Shaping a nanobody against serine/threonine-protein phosphatase 5

The nanobody covers a mostly helical surface of serine/threonine-protein phosphatase 5 from flowering plants, where acidic side chains lie among small, polar and a few basic or hydrophobic ones. All structures and effects on binding described here are computed, not measured.

Target sequence: MGDSSNSNVQKAEELKLRANDAFKANKFSQAVELYDQAIDLNGSNAVYWANRAFAHTKLEEYGSAVQDATKAIEIDPKYSKGYYRRGAAYLAMGKFKEALKDFQQVSGL

Starting nanobody: QVQLVESGGGLVQVGGSLRLSCVVSGSISSLNLMGWYRQAPGKRREMVADIFSDGSAFYAGSVKGRFTISRDNAKKTSYLQMNNVKPEDTGVYYCRLHPRSSYWGQGTQVTVSS

Backbone model:
């Protein structure tokens, strides 16, 4: 029997895969709830936060998307998708200066 | 346990005003994004307004210029001032606390009548 931290990491990955399937089926509210469960089990994975940010963007919940993408960047400042997700949400909000700064981080400018 | 309680809903005439409030109770790790969403019969729930802990706000296009979100961080409360209401504003209004998608209030009915 593995330790509980390894089991939680594996369960979190399974939840992320189910969330991805829900996302592909355009069930964005379901995707958010599954990513939320993955984050509860493994909150230090930037991918889960960035994926939830994208699902929030699809629901036009741009404030939530900005906050989740910011958390992804805090976890991994070199994770370019975190900046891309935040930039996309800022752009949709009409916050063009903020979006430009984030997109420049993606390109390494 | 985190609980969100909306209040202030009711009947309002077209062109009128109504103020909703949402009080967050219970223990949370930090002040979060607070939001207001609404659901009309037969439609999915949609964002109306978000407000960050620093007071900056973001609105759906359909309510911009008519609704104002505000918050009192000390009271863990958000407010939605609804002005110049229209029939399409009718619905159940929910407050939401991010980062968890499960932190919703039970809703308060707003009905706009002519």
């Amino acid at each position: 029997m593995g330790d509980s931290s390894n089991s939680n990491v594996q369960k979190a990955e399974e939840l992320k895969l189910r969330a991805n399937d829900a996302f592909k089926a355009n069930k964005f509210s379901q995707a958010v709830e599954l990513y939320d469960q993955a984050i509860d089990l493994n909150g230090s994975n930037a991918v889960y936060w960035a994926n939830r940010a994208f699902a929030h963007t699809k629901l036009e919940e741009y404030g939530s998307a900005v906050q989740d993408a910011t958390k992804a960047i805090e976890i991994d400042p070199k994770y370019s998708k975190g900046y891309y997700r935040r930039g996309a949400a800022y752009l949709a909000m009409g916050k063009f200066k903020e979006a430009l700064k984030d997109f420049q981080q993606v390109s390494g400018l | 346990q985190v609980q969100l309680v909306e209040s202030g809903g009711g009947l309002v005439q077209v062109g009128g005003s109504l103020r909703l409030s949402c009080v967050v109770s219970g223990s949370i790790s930090s002040l979060n994004l607070m939001g207001w969403y609404r659901q009309a019969p037969g439609k999915r729930r949609e964002m109306v307004a978000d407000i960050f802990s620093d007071g900056s706000a973001f609105y759906a296009g359909s309510v911009k210029g008519r609704f104002t979100i505000s918050r009192d961080n000390a009271k863990k409360t958000s407010y939605l001032q609804m002005n110049n209401v229209k029939p399409e504003d009718t619905g159940v209004y929910y407050c939401r606390l991010h980062p968890r998608s499960s932190y919703w209030g039970q809703g308060t009915q707003v009905t706009v009548s002519s």

Numbering is sequential along each chain and follows no antibody scheme. Each round mutates the template, meaning the best design so far, beginning with the starting nanobody.

Does L33R+F52L+S101T make the nanobody stick better to the target? No, it makes predicted binding worse. In the template, binder L33 and F52 rest against target G63 and reach Q67 and V66 respectively, while binder S101 grazes target D36. The variant cannot be placed reliably, so its contacts are unknown and no single mutation can be blamed.

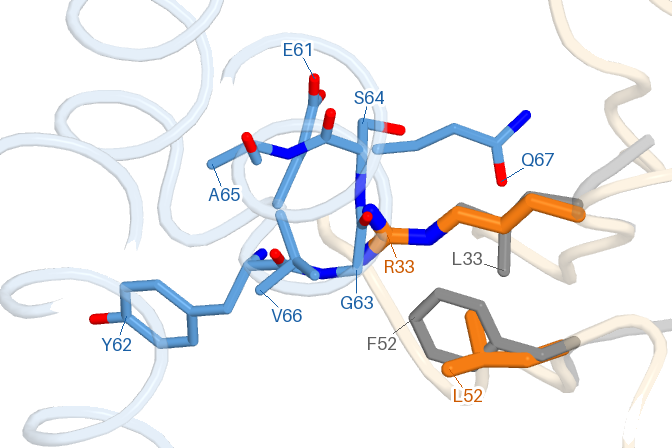
Overlay of L33R+F52L near target G63, V66 and Q67, with old side chains gray, new ones orange and target residues blue. Each close-up shows one of several predicted models, with close polar atoms joined by dashes; some don't hold up in repeat predictions, and the text doesn't count them.

Does N32S+R96W+P99F damage the interface? Yes, predicted binding suffers. Binder N32 and P99 only brush the target, whereas R96 hydrogen-bonds to target S64. Trading that arginine for a bulky tryptophan may be costly, but the three mutations come together and yield no dependable structure.

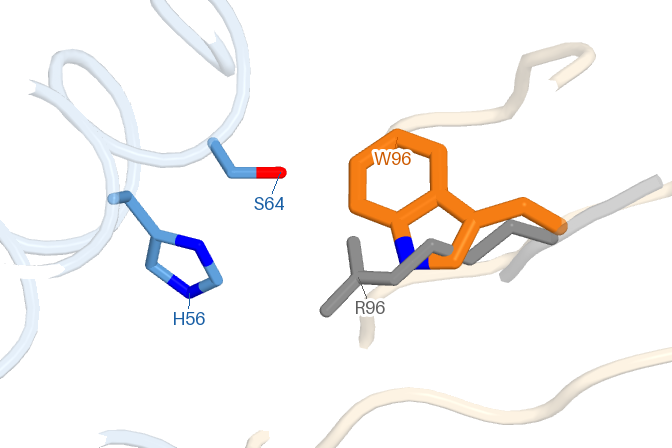
Overlay of R96W near target H56 and S64.

Does L33R alone raise binding? It doesn't; it lowers it in the prediction, leaving the nanobody's placement uncertain. The leucine lies against target G63 and Q67. Glycine has no side chain, so a partner can approach its backbone closely, and a long, charged arginine probably fits that spot poorly.

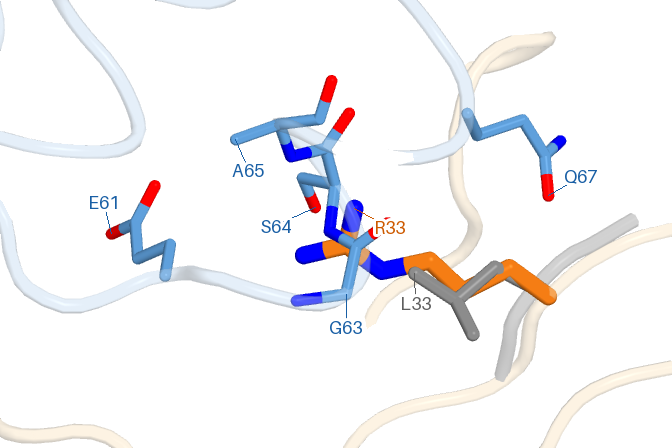
Overlay of L33R near target G63, S64 and Q67.

If the budget covers only variants that improve binding, does F52L+R96N+H98F qualify? It doesn't; computed binding goes down. Binder H98 sits among target H56, S64 and Q67 and hydrogen-bonds to D68, a bond that phenylalanine's ring cannot make. Binder F52 and R96 also give way to smaller residues, and without a trustworthy structure the cause stays open.

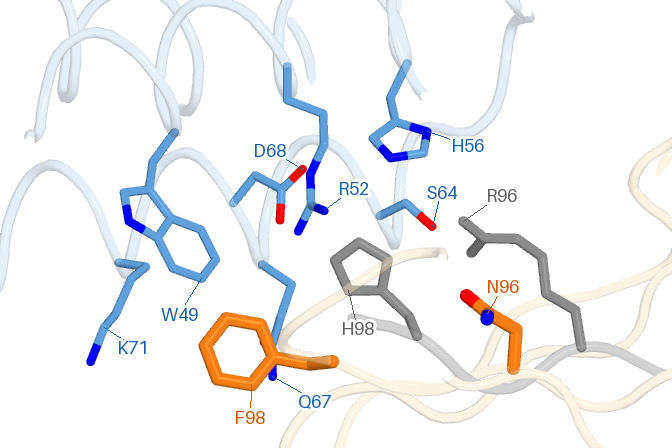
H98F+R96N with target H56, S64, Q67 and D68.

Does L33V+D50S+R96T give a better grip? No, modelled binding is worse, and no clear arrangement emerges. In the template, binder L33 covers target G63, binder D50 hydrogen-bonds to that glycine's backbone, and binder R96 bonds to target S64. Shortening all three may leave this patch out of reach.

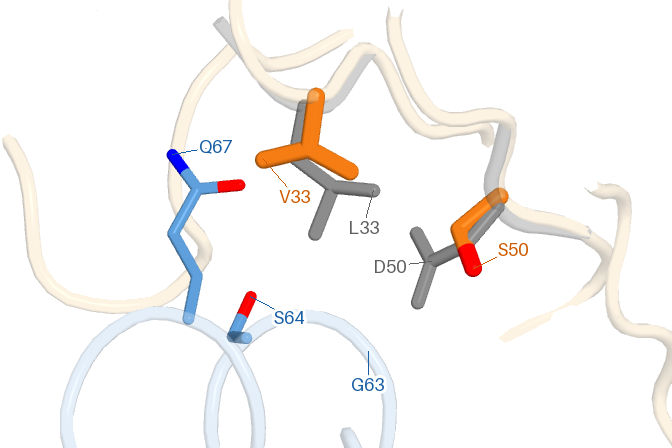
Overlay of L33V+D50S near target G63, S64 and Q67.

Is D50N+R96S harmful to the interface? Yes, binding is expected to suffer. The hydrogen bonds to target G63 and S64 are again at stake, this time with binder L33 intact. Both replacements are polar, which suggests that length or charge matters too, though the variant's contacts cannot be established.

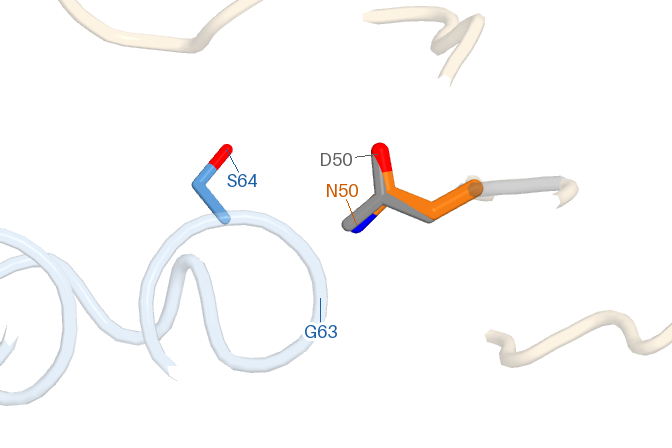
Overlay of D50N near target G63 and S64.

Does D50L strengthen binding? It doesn't; predicted binding falls, and the starting nanobody remains the template. Leucine is close to aspartate in size, but its side chain cannot hydrogen-bond to the backbone of target G63. That is a plausible cause, although there is no reliable complex to confirm it.

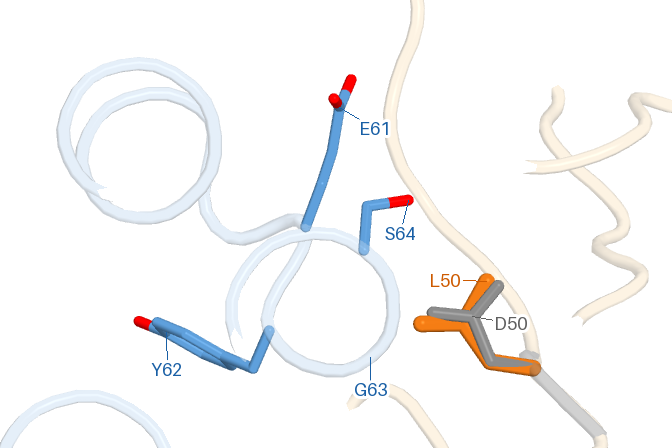
Overlay of D50L near target E61, Y62, G63 and S64.

Does L31D+S101R earn a place among variants that improve binding? It does; predicted binding rises greatly, and this becomes the template. Where serine only grazed target D36, binder R101 lies against it and forms a salt bridge with target D40, bringing positive charge to two acids one helical turn apart. Binder D31 adds a backbone hydrogen bond to target Q67 where leucine had no steady contact, but sits near the like charge of target E74. This round alone cannot divide the credit.

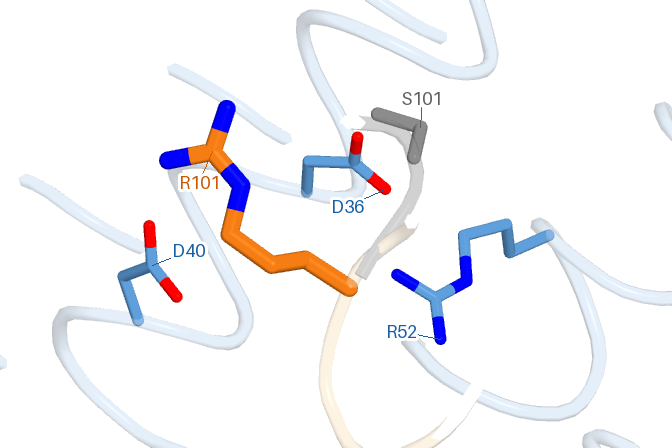
Overlay of S101R near target D36, D40 and R52.

Does F52L+R101H make the nanobody hold on better? No, it makes computed binding far worse. Binder H101 still touches target D36 and D40, but a hydrogen bond replaces the salt bridge. Binder L52 merely skims target Q67, where phenylalanine covered G63 and V66. The lost charge, the lost ring or both could be responsible.

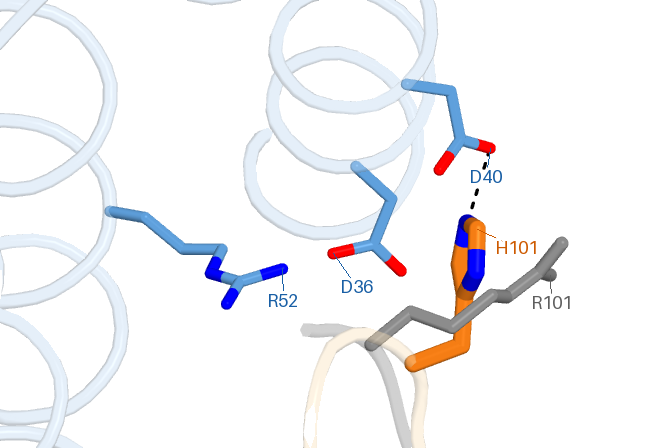
R101H with target D36, D40 and R52.

Does H98Y damage the interface? No, predicted binding holds about level, so the template stays. Tyrosine keeps histidine's partners and adds hydrogen bonds to target R52 and H56. Elsewhere, binder R100 gains contact with target W49, while binder R96 loses a salt bridge to target E61, so the changes may cancel.

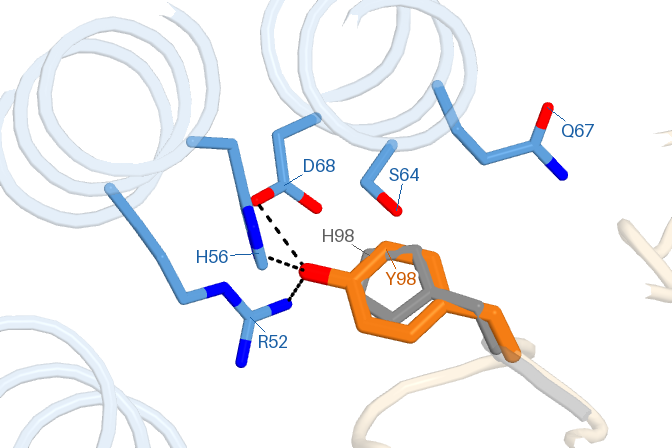
H98Y with target R52, H56, S64, Q67 and D68.

Does the reversion D31L raise binding? It does in the prediction, and it is carried forward. Leucine makes no steady contact and gives up the backbone bond to target Q67, but it removes a negative charge near target E74. That relief may help, as may new packing by binder M47, F52 and F58. The template now differs from the start only by S101R, which isolates the arginine as a large predicted gain.

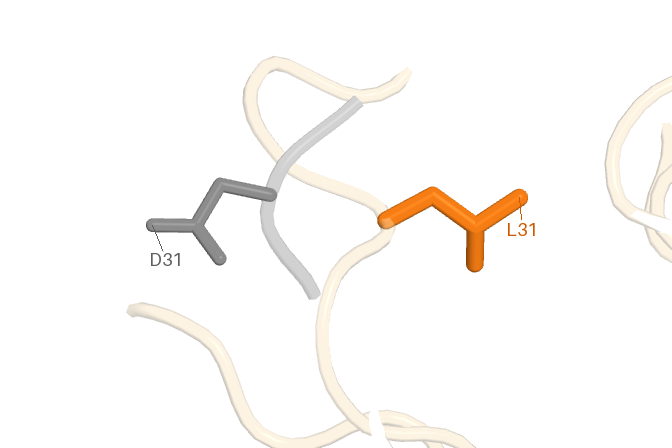
Overlay of D31L, with no target residue close enough to be drawn.

With room only for improvements, does P99H qualify? It doesn't; modelled binding goes down. The backbone of binder P99 hydrogen-bonds to target R52, whereas histidine hardly reaches that residue. The neighboring binder H98 also shifts from target D36 toward S64 and D68, suggesting that the CDR3 loop settles differently.

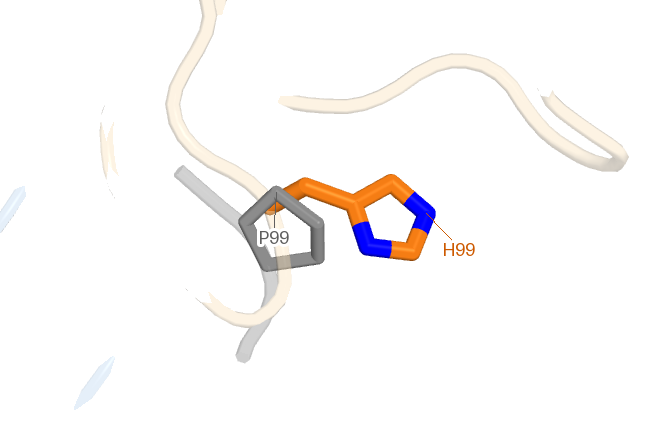
P99H, with no target residue close enough to be drawn.

Does L31D+F58L+P99H make the nanobody stick better? Yes, it improves predicted binding, and all three mutations enter the template. Binder F58 spread across target Y62, G63, V66, Y90, M93 and K95; leucine touches only K95, while binder M47 moves onto target M93. Binder H99 keeps the backbone bond to target R52, binder R96 regains target S64, and binder D31 again approaches target E74. Since D31 and H99 each fared worse alone, F58L or the combination may let the interface seat better, but the contacts do not settle why.

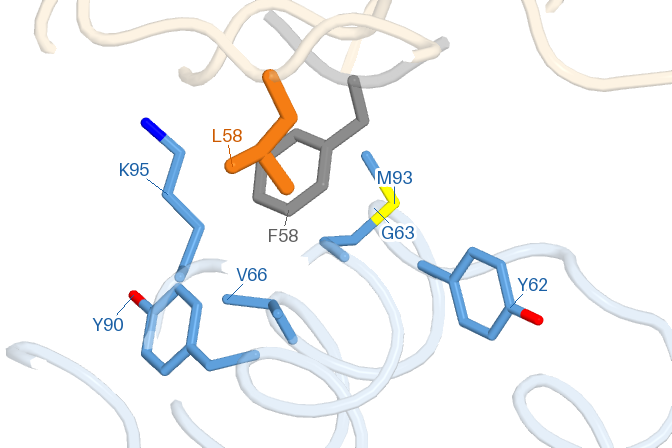
F58L with target Y62, G63, V66, Y90, M93 and K95.

Does D31N+R96V+R101N hurt the interface? Yes, computed binding suffers badly, with no credible placement. Binder R96 forms a salt bridge with target E61, and binder R101 by now bridges both target D36 and D40. Losing both arginines probably outweighs any relief from removing binder D31's charge near target E74.

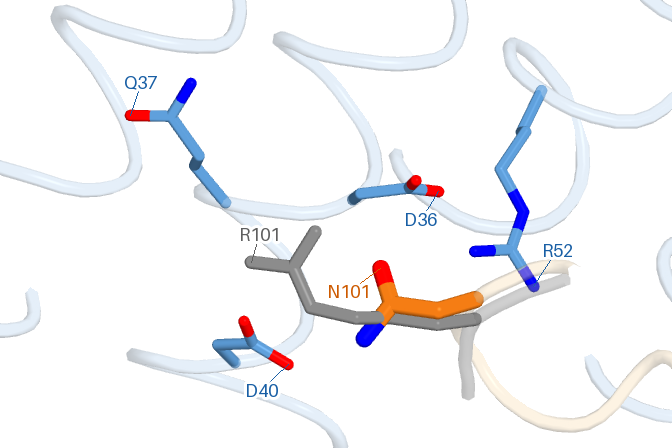
Overlay of R101N near target D36, Q37, D40 and R52.

Does H99A+R101P increase binding? It doesn't; it lowers predicted binding sharply and leaves the complex unresolved. Alanine could in principle keep binder H99's backbone bond to target R52. Proline cannot replace the salt bridges to target D36 and D40 and also constrains the loop, making it the likelier, though unproven, cause.

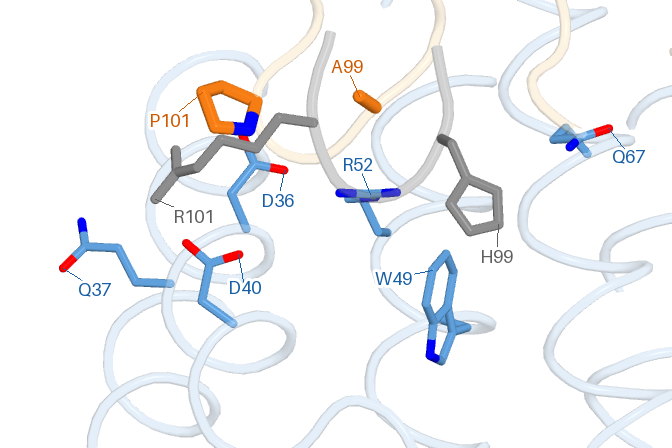
Overlay of R101P+H99A near target D36, D40, W49 and R52.

Is L58E+R101Y worth funding as an improvement? It isn't; modelled binding drops steeply. Binder E58 adds a salt bridge to leucine's contact with target K95 and also reaches M93. Binder Y101 stays against target D36 and hydrogen-bonds to D40, but lacks arginine's salt bridges. The new charge pair apparently fails to compensate, though neither mutation is tested alone.

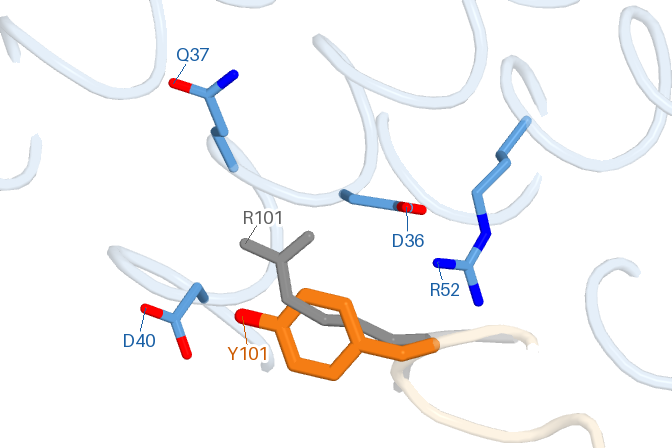
R101Y with target D36, Q37, D40 and R52.

Does N32T+H98A tighten the nanobody's hold? No, predicted binding is far worse. Alanine keeps only a faint touch on target S64, giving up histidine's packing against H56 and Q67 and its bond to D68. Binder T32 loses just a glancing contact with target Q67, so the space left at binder position 98 seems the larger problem.

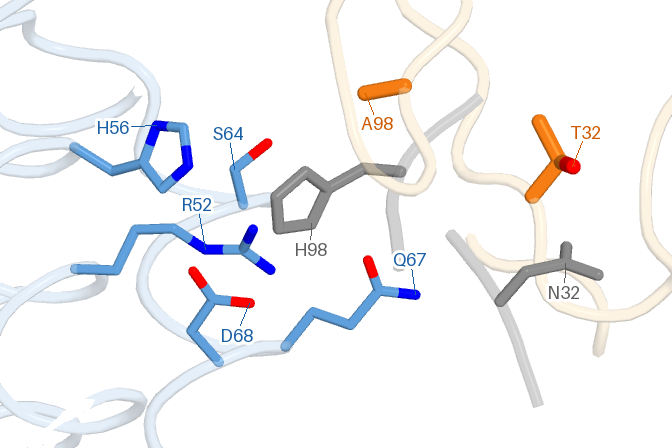
H98A+N32T with target R52, H56, S64, Q67 and D68.

Does N32R+L33R+R100Y damage the interface? Yes, binding is predicted to suffer greatly, and the new contacts cannot be trusted. L33R, already unfavorable alone, removes the leucine lying over target G63, S64 and Q67. Binder R100's hydrogen bond to the backbone of target I39 is also at risk, while binder N32 has little contact to lose.

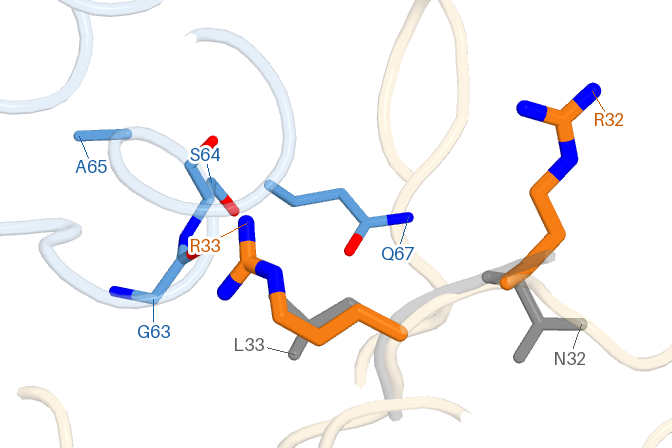
Overlay of L33R+N32R near target G63, S64, A65 and Q67.

The best design overall carries L31D+F58L+P99H+S101R. It is predicted to bind far better than the start, with a confidently modelled interface.

Final sequence: QVQLVESGGGLVQVGGSLRLSCVVSGSISSDNLMGWYRQAPGKRREMVADIFSDGSALYAGSVKGRFTISRDNAKKTSYLQMNNVKPEDTGVYYCRLHHRRSYWGQGTQVTVSS

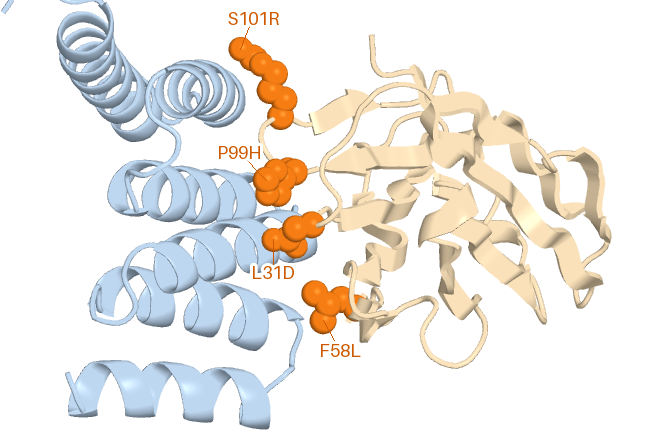
The whole final complex, with the target pale blue, the binder pale orange and side chains that differ from the start as orange spheres.

What does this target want from a binder? Most clearly, the predictions favor arginine at binder position 101, pairing with target D36 and D40. Every variant that replaces it fares far worse, though each carries other mutations too. They also favor a ring that can hydrogen-bond at binder position 98, histidine or tyrosine, lying against target H56, S64 and Q67 and reaching D68. Between these two positions, the backbone of binder residues 99 and 100 holds target R52.

Around target G63, the predictions favor keeping the binder's nonpolar L33 and hydrogen-bonding D50. On less direct evidence, they favor aromatic F52 against target V66 and Q67, and R96 reaching target E61 and S64. Binder position 58 can take the smaller leucine, at least alongside D31 and H99, neither of which helps alone. The changes to avoid are arginine at binder position 33, leucine at 50, a tiny side chain at 98, and loss of the positive charges at 96 and 101.